# Mutations in a minibinder against 8-oxo-dGTP diphosphatase

The target was 8-oxo-dGTP diphosphatase from a Bacteroidales bacterium.

Target sequence: MSAILRVTCAVIYDQGRVFAARRGPSGQQALKWEFPGGKIEAGETEEECLHRELAEELQMKVHIIARLQSFVHDYPGFTIELLPFFCRLLKPGHLALEHTNTGWFTPVELMGLDWAEADVALMEYVVMGLL

Starting binder sequence: QSLIEELNEALAAFAKFKRAKDYTKKDVEELIRIFKRFVKANPELKKELDEFIDRYEKHAKDPKDYNEFFKALKKFFTRAAFKIILEND

Co-folded model of the target and the binder:
């Protein structure tokens, strides 16, 4: 009975650090850290979705280096399929339009953030690959 | 794109093994075969994998050793994948 939501996200890398963004104060996973992205809309490819969400949420443009493995997380009543892309930022800077905080973190620092549940496995995978 | 497809295939093979409490020698050998294909184009990673495999095959007669070997292979493979990704940018 559970709906499956296909959600893209960006693992944005720069000189040993990874970008993470903290969700706003409302909703189920309020104030948790995440890799930025969003739900795929009808007629969109994964890459189109990623670029649209990064532009809308952060005014970021990225170069996609690789598609990483997908991660599945079950919440009560629905399932998220995370569709991650390893990226580099094309131009320094960003403007957080929907997130309360953002930052660039080393792999060790990533492990210390309070991650949204659906993002934990991806974070652990990224840390394992970069340490 | 072929590197990404190979990465995804290797990771899918991992998913098939995640529930095996009784990993056998044959299961581990199949994983090794897949990884050898993945690192084939990178001599340093291939050398590291070969050295790792040789070390653990001497001691991998116990089901607990298979589980530790599998965890170590997952770690090695993930690191190798990220190195390849970073080098190709």
């Amino acid at each position: 009975m559970s709906a499956i939501l296909r959600v893209t996200c960006a693992v944005i890398y720069d000189q040993g650090r990874v970008f993470a963004a903290r969700r706003g104060p409302s909703g189920q996973q309020a104030l948790k850290w995440e890799f930025p992205g969003g739900k795929i809309e009808a007629g969109e490819t994964e890459e189109e979705c990623l670029h649209r969400e990064l532009a809308e949420e952060l005014q970021m443009k990225v170069h996609i280096i690789a598609r990483l493995q997908s991660f599945v997380h079950d919440y009560p009543g629905f399932t998220i399929e995370l569709l991650p892309f390893f990226c580099r930022l094309l131009k320094p800077g960003h403007l957080a339009l929907e997130h309360t905080n953002t930052g660039w973190f080393t792999p060790v620092e990533l492990m210390g953030l309070d991650w949204a549940e659906a993002d934990v496995a991806l974070m652990e995978y990224v840390v394992m690959g970069l340490l | 794109q072929s590197l990404i497809e190979e990465l995804n295939e290797a990771l899918a093979a991992f998913a098939k093994f995640k529930r095996a409490k009784d990993y056998t020698k044959k299961d581990v050998e199949e994983l090794i075969r897949i990884f050898k294909r993945f690192v084939k184009a990178n001599p340093e990673l291939k050398k590291e994998l070969d050295e790792f495999i040789d070390r653990y095959e001497k001691h991998a007669k116990d089901p607990k050793d298979y589980n530790e070997f599998f965890k170590a292979l997952k770690k090695f493979f993930t690191r190798a994948a990220f190195k390849i990704i970073l080098e190709n940018d």

All structures and effects described here were computational predictions, and none was confirmed by experiment.

## K71R/T78A/L86F

K71R/T78A/L86F weakened the modelled interaction relative to the starting design, the initial baseline. Binder L86 had rested against target Y13 and F86, and binder T78 against target Y125 and M128, while K71 made no steady contact. A rigid ring may have fitted position 86 less well than leucine, but the mutant could not be placed reliably.

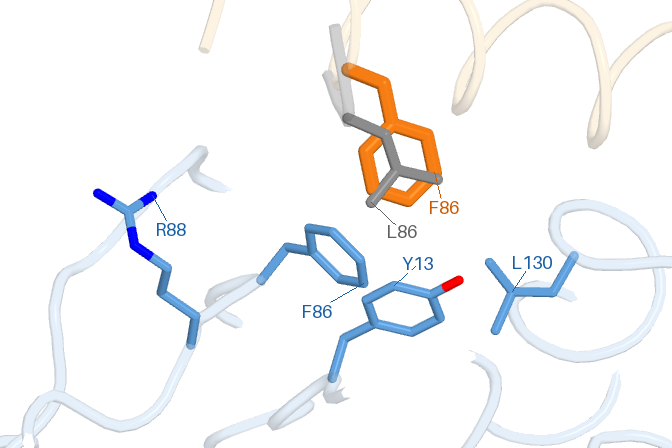
L86F beside target Y13, F86, R88 and L130, with the old side chain gray, the new one orange and target residues blue. The close-ups each come from a single predicted structure, whose polar contacts are dashed; some don't hold up in repeat predictions, and the text doesn't count them.

## L7F/K75R/F82V/I85E

The calculation strongly disfavored L7F/K75R/F82V/I85E and gave no dependable complex. Binder F82 had occupied a hydrophobic patch formed by target L68, F86, Y125, V126, G129 and L130, and binder I85 had covered target I65, A66 and F86. Valine probably underfilled the patch, while glutamate brought charge to a nonpolar surface.

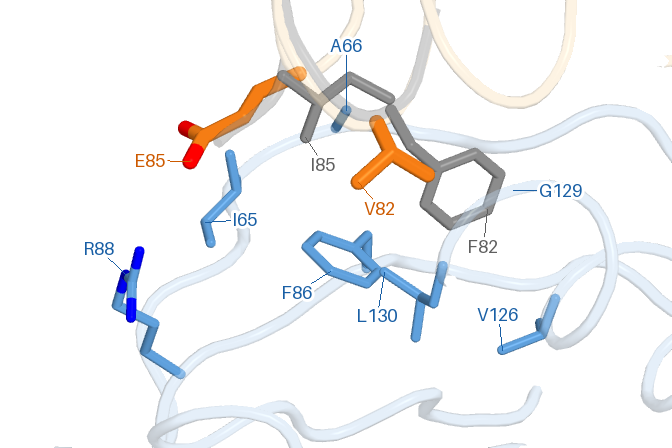
F82V/I85E overlaid on the baseline pose, with target I65, A66, F86, V126 and L130.

## L11V/F82Y

With L11V/F82Y, the modelled interaction became much weaker and its geometry uncertain. Valine shortened a binder side chain that had reached target Y125, and tyrosine added a hydroxyl at the hydrophobic patch. Burying that polar group was a plausible cost, although the mutations were not separated.

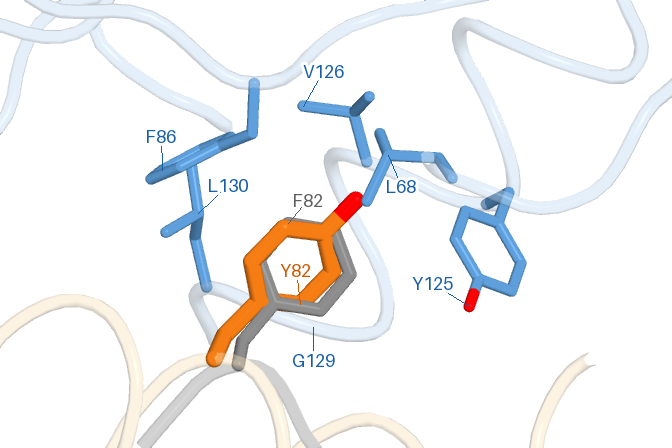
F82Y among target L68, F86, Y125, V126, G129 and L130.

## L11R/K74F/T78A

L11R/K74F/T78A was favored by the calculation and became the baseline. Binder K74 had only grazed target M128, whereas phenylalanine lay against target Q69, F71, Y125 and M128, a largely nonpolar surface suited to a ring. Binder A78 retained threonine's partners, and R11 met target R67, L68 and Q69 instead of Y125, despite sharing R67's charge. Binder K18, R19 and F77 also gained contacts with target S70, V72 and Y125, respectively, suggesting that the mutations together let the binder settle closer.

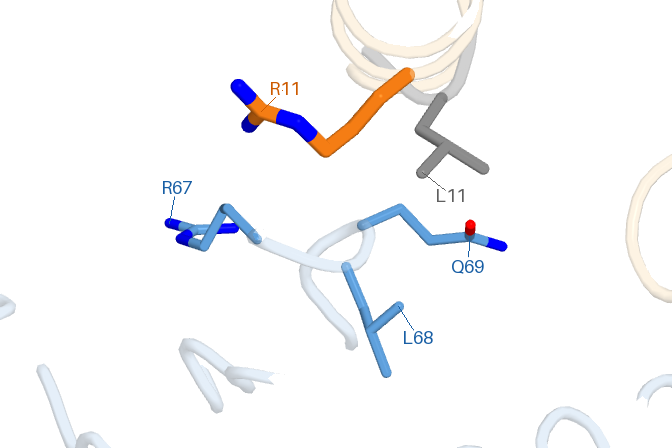
L11R near target R67, L68 and Q69, with the previous binder overlaid on the new pose.

## R19I/A78G/F82Y/D89L

R19I/A78G/F82Y/D89L greatly weakened the modelled interaction, leaving no reliable arrangement. It removed the charges behind two salt bridges, binder R19 to target D74 and binder D89 to target R88. Glycine may also have loosened the binder's fourth helix, and tyrosine again presented a hydroxyl to the hydrophobic patch.

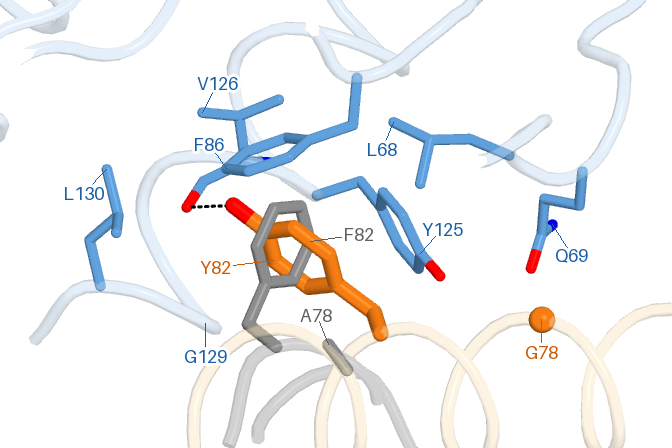
A78G/F82Y with target L68, Q69, F86, Y125 and V126.

## R19Q/F74Y/F77L

R19Q/F74Y/F77L left the modelled interaction about unchanged and was not retained. Binder Y74 stayed against target Y125 and M128 and hydrogen-bonded to target Q69, while binder L77 lost contact with Y125. Binder Q19 touched target A121, and the salt bridges from binder positions 18 and 19 to target E81 and D74 disappeared. Either the lost contacts mattered little or the new ones compensated.

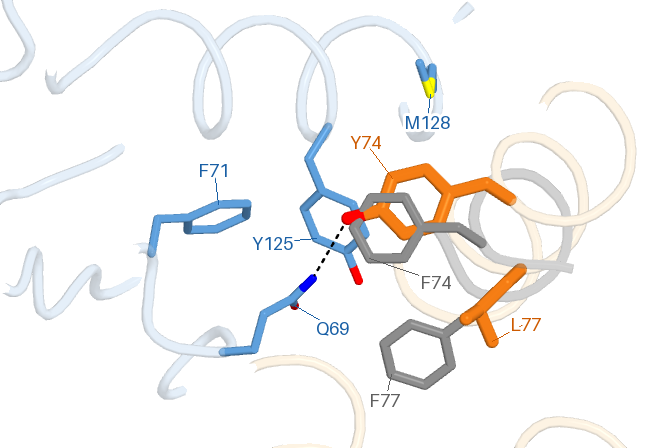
F74Y/F77L beside target Q69, F71, Y125 and M128.

## A78V/R79E

A78V/R79E was heavily disfavored by the calculation, which could not position the binder with confidence. Valine may have crowded target Y125 and M128, although the similarly sized threonine had fitted in the starting design. Alternatively, a negative charge may have been unsuitable where binder R79 had brushed target M128, G129 and the chain-terminal L131.

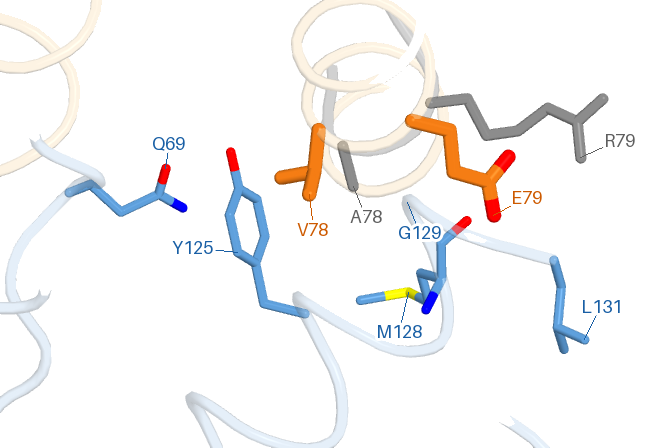
A78V/R79E superposed on the baseline pose, with target Y125, M128, G129 and L131.

## K18Q/L86D/D89Y

The modelled interaction was far weaker for K18Q/L86D/D89Y, and the complex was poorly defined. Binder K18 and D89 had formed salt bridges with target E81 and R88, which neutral replacements could not preserve. Aspartate at binder position 86 was also a likely mismatch for the aromatic rings of target Y13 and F86.

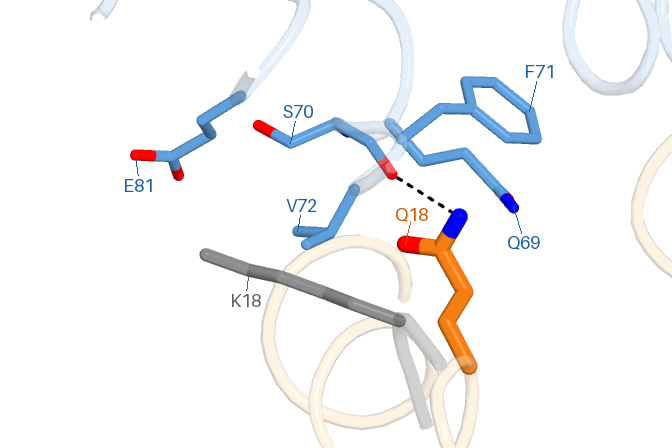
K18Q near target S70, V72 and E81.

## R19E/R79I/F82K/L86K

R19E/R79I/F82K/L86K sharply weakened the modelled interaction. No trustworthy pose emerged, but the baseline geometry would have put both lysines on hydrophobic target surface around F86. Binder E19 would also have faced target D74, turning attraction into probable repulsion.

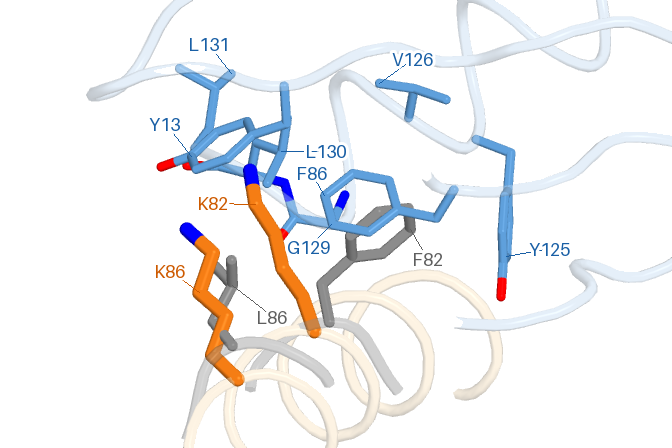
F82K/L86K overlaid on the baseline pose, with target Y13, F86, Y125, V126 and L130.

## K75G/F77I/F82R

The calculation strongly disfavored K75G/F77I/F82R and left the binder's placement unresolved. Glycine removed the side chain that had leaned on target M128, and isoleucine replaced the ring against target Y125. Arginine at binder position 82 probably added the cost of burying charge in the hydrophobic patch.

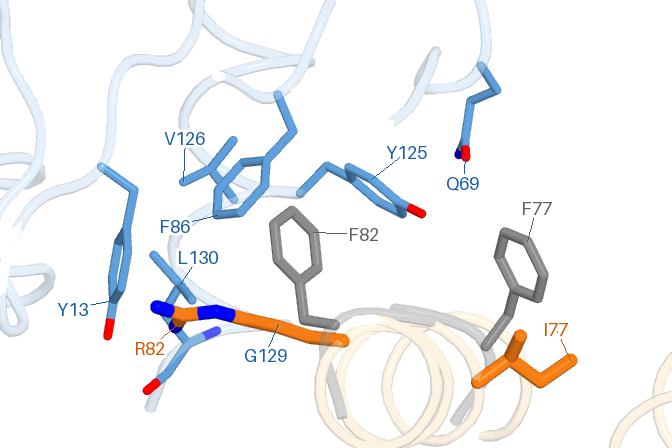
F77I/F82R superposed on the baseline pose, with target Q69, F86, Y125, V126 and L130.

## R79E/F82E/L86Y

R79E/F82E/L86Y made the modelled interaction much weaker, with no credible pose. Glutamate seemed no more suitable than lysine or arginine in place of binder F82, consistent with a need for nonpolar bulk. The charge reversal near target L131 and the larger side chain beside target Y13 may also have contributed.

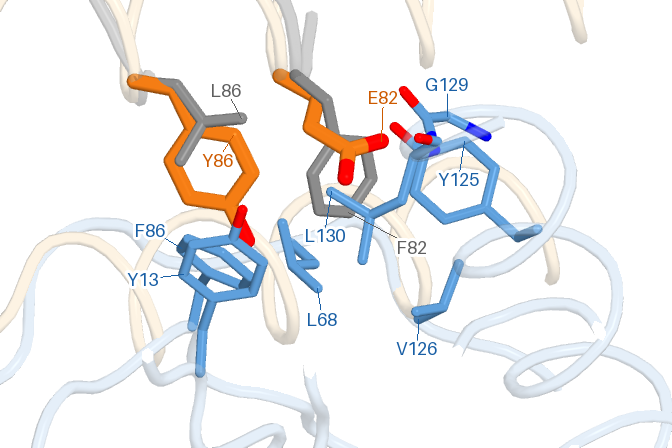
F82E/L86Y overlaid on the baseline pose, with target Y13, L68, F86 and Y125.

## R19S/D89N

R19S/D89N was strongly disfavored by the calculation and yielded no reliable complex. Neither replacement could maintain the salt bridges to target D74 and R88. Because an earlier mutant had tolerated R19Q, losing the charge of binder D89 was the likelier cause.

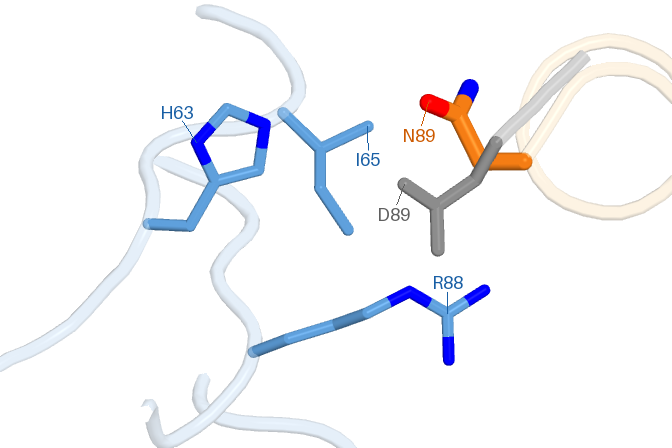
D89N beside target H63, I65 and R88.

## R19A/F69L/R79K

The modelled interaction got weaker with R19A/F69L/R79K. Binder A19 lost arginine's contacts with target V72 and D74, and neighboring K18 lost those with target S70 and E81. Binder position 69 still made no steady contact, and position 79 still only skimmed the target. Loosening of the binder loop was a possible explanation, though an internal effect of F69L was not excluded.

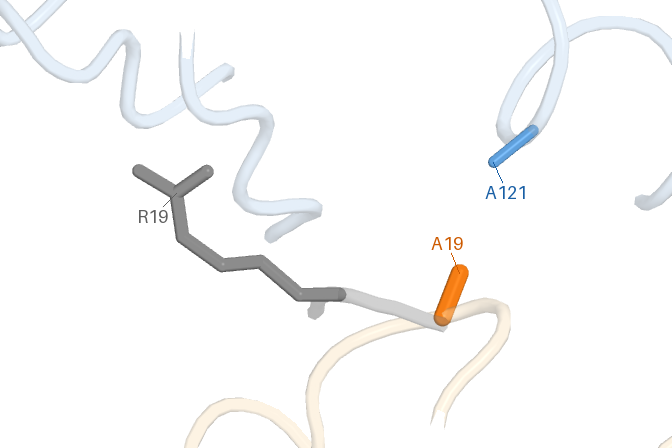
R19A and target A121, with the previous binder overlaid on the new pose.

## F74M/F77Q

F74M/F77Q was neither clearly favored nor disfavored by the calculation, so the baseline stood. Binder M74 kept none of the ring's steady contacts, but binder Q77 lay against target Y125 and hydrogen-bonded to it, and binder F14 reached target Q69. These gains may have offset the loss, and a ring at position 74 appeared dispensable here.

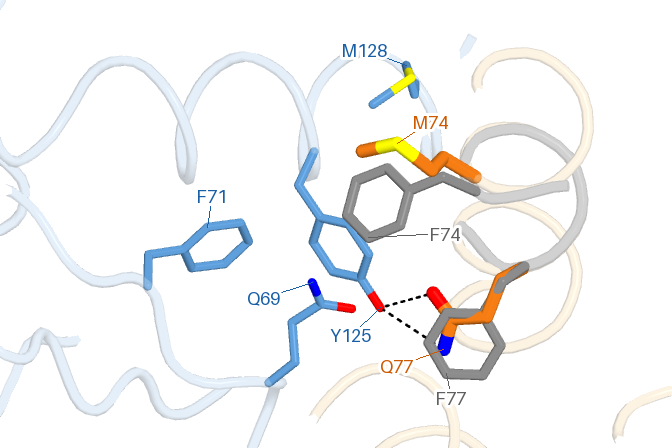
F74M/F77Q with target Q69, F71, Y125 and M128.

## K71R/R79K

K71R/R79K strengthened the modelled interaction and was carried forward. Binder K79 hydrogen-bonded to the backbone of target L131, which arginine had only grazed, while binder R71 made no steady contact. In the binder loop, K16 took over the salt bridge to target E81 from K18 and met target V72 as R19 left it. The new hydrogen bond and rearranged loop may both have helped, but each mutation had also appeared in a disfavored mutant, so neither could be credited alone.

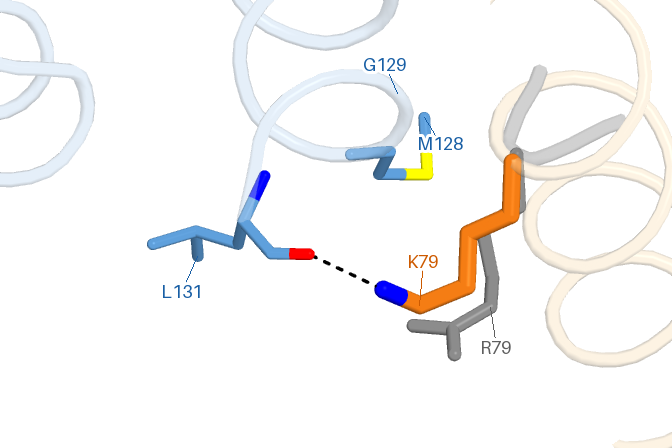
R79K near target M128, G129 and L131.

## I4L/N8Q/R11M/V39A

The calculation favored I4L/N8Q/R11M/V39A, which became the baseline. The longer binder Q8 reached target A66, where asparagine had made no steady contact. Binder M11 stayed on target L68 and left target R67, plausibly relieving repulsion between positive charges. Binder positions 4 and 39 had no steady target contacts to explain any contribution.

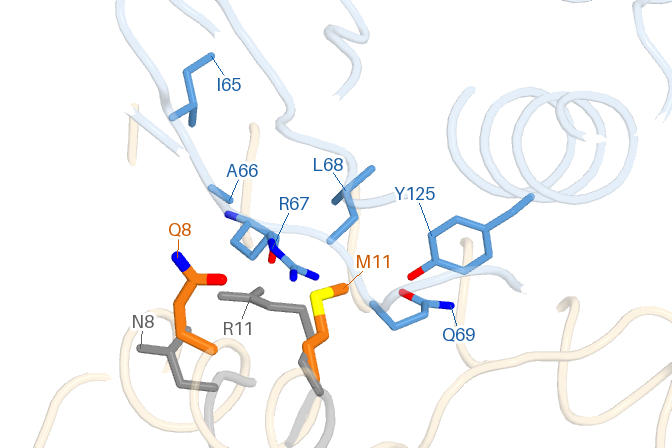
N8Q/R11M beside target A66, R67, L68 and Q69.

## Final design and target preferences

The best design carried I4L/N8Q/L11M/V39A/K71R/K74F/T78A/R79K, and its modelled interaction was far stronger than that of the starting design.

Final binder sequence: QSLLEELQEAMAAFAKFKRAKDYTKKDVEELIRIFKRFAKANPELKKELDEFIDRYEKHAKDPKDYNEFFRALFKFFAKAAFKIILEND

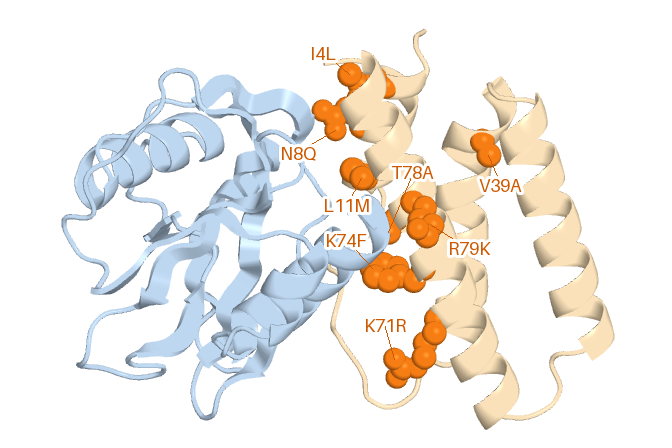
The final complex, with the target pale blue, the binder pale orange and side chains that differ from the start as orange spheres.

The predictions favored a largely nonpolar face on the binder's fourth helix: phenylalanine at 82 in the hydrophobic patch, aliphatic I85 and L86 around target F86, and a small A78 against target Y125 and M128. Binder F74 and F77 extended this face but tolerated paired substitutions. On the first helix, uncharged Q8 and M11 met target A66 and L68.

Around this core, the predictions favored an acidic binder residue at 89 for target R88 and lysine at 79 for the backbone of target L131. In the final loop, binder K16, K18 and R19 paired with target E81, D74 and E124, respectively, and binder F17 formed backbone hydrogen bonds with target S70 and V72. The loop's salt bridges shifted between designs, suggesting that positive charge there mattered more than any fixed pairing.

Mutations were always combined, so individual liabilities remained inferences. The predictions disfavored mutants with a smaller, hydroxyl-bearing or charged residue at binder position 82, charge at 85 or 86, a ring at 86, glycine in the fourth helix, glutamate at 79, or loss of the acid at 89.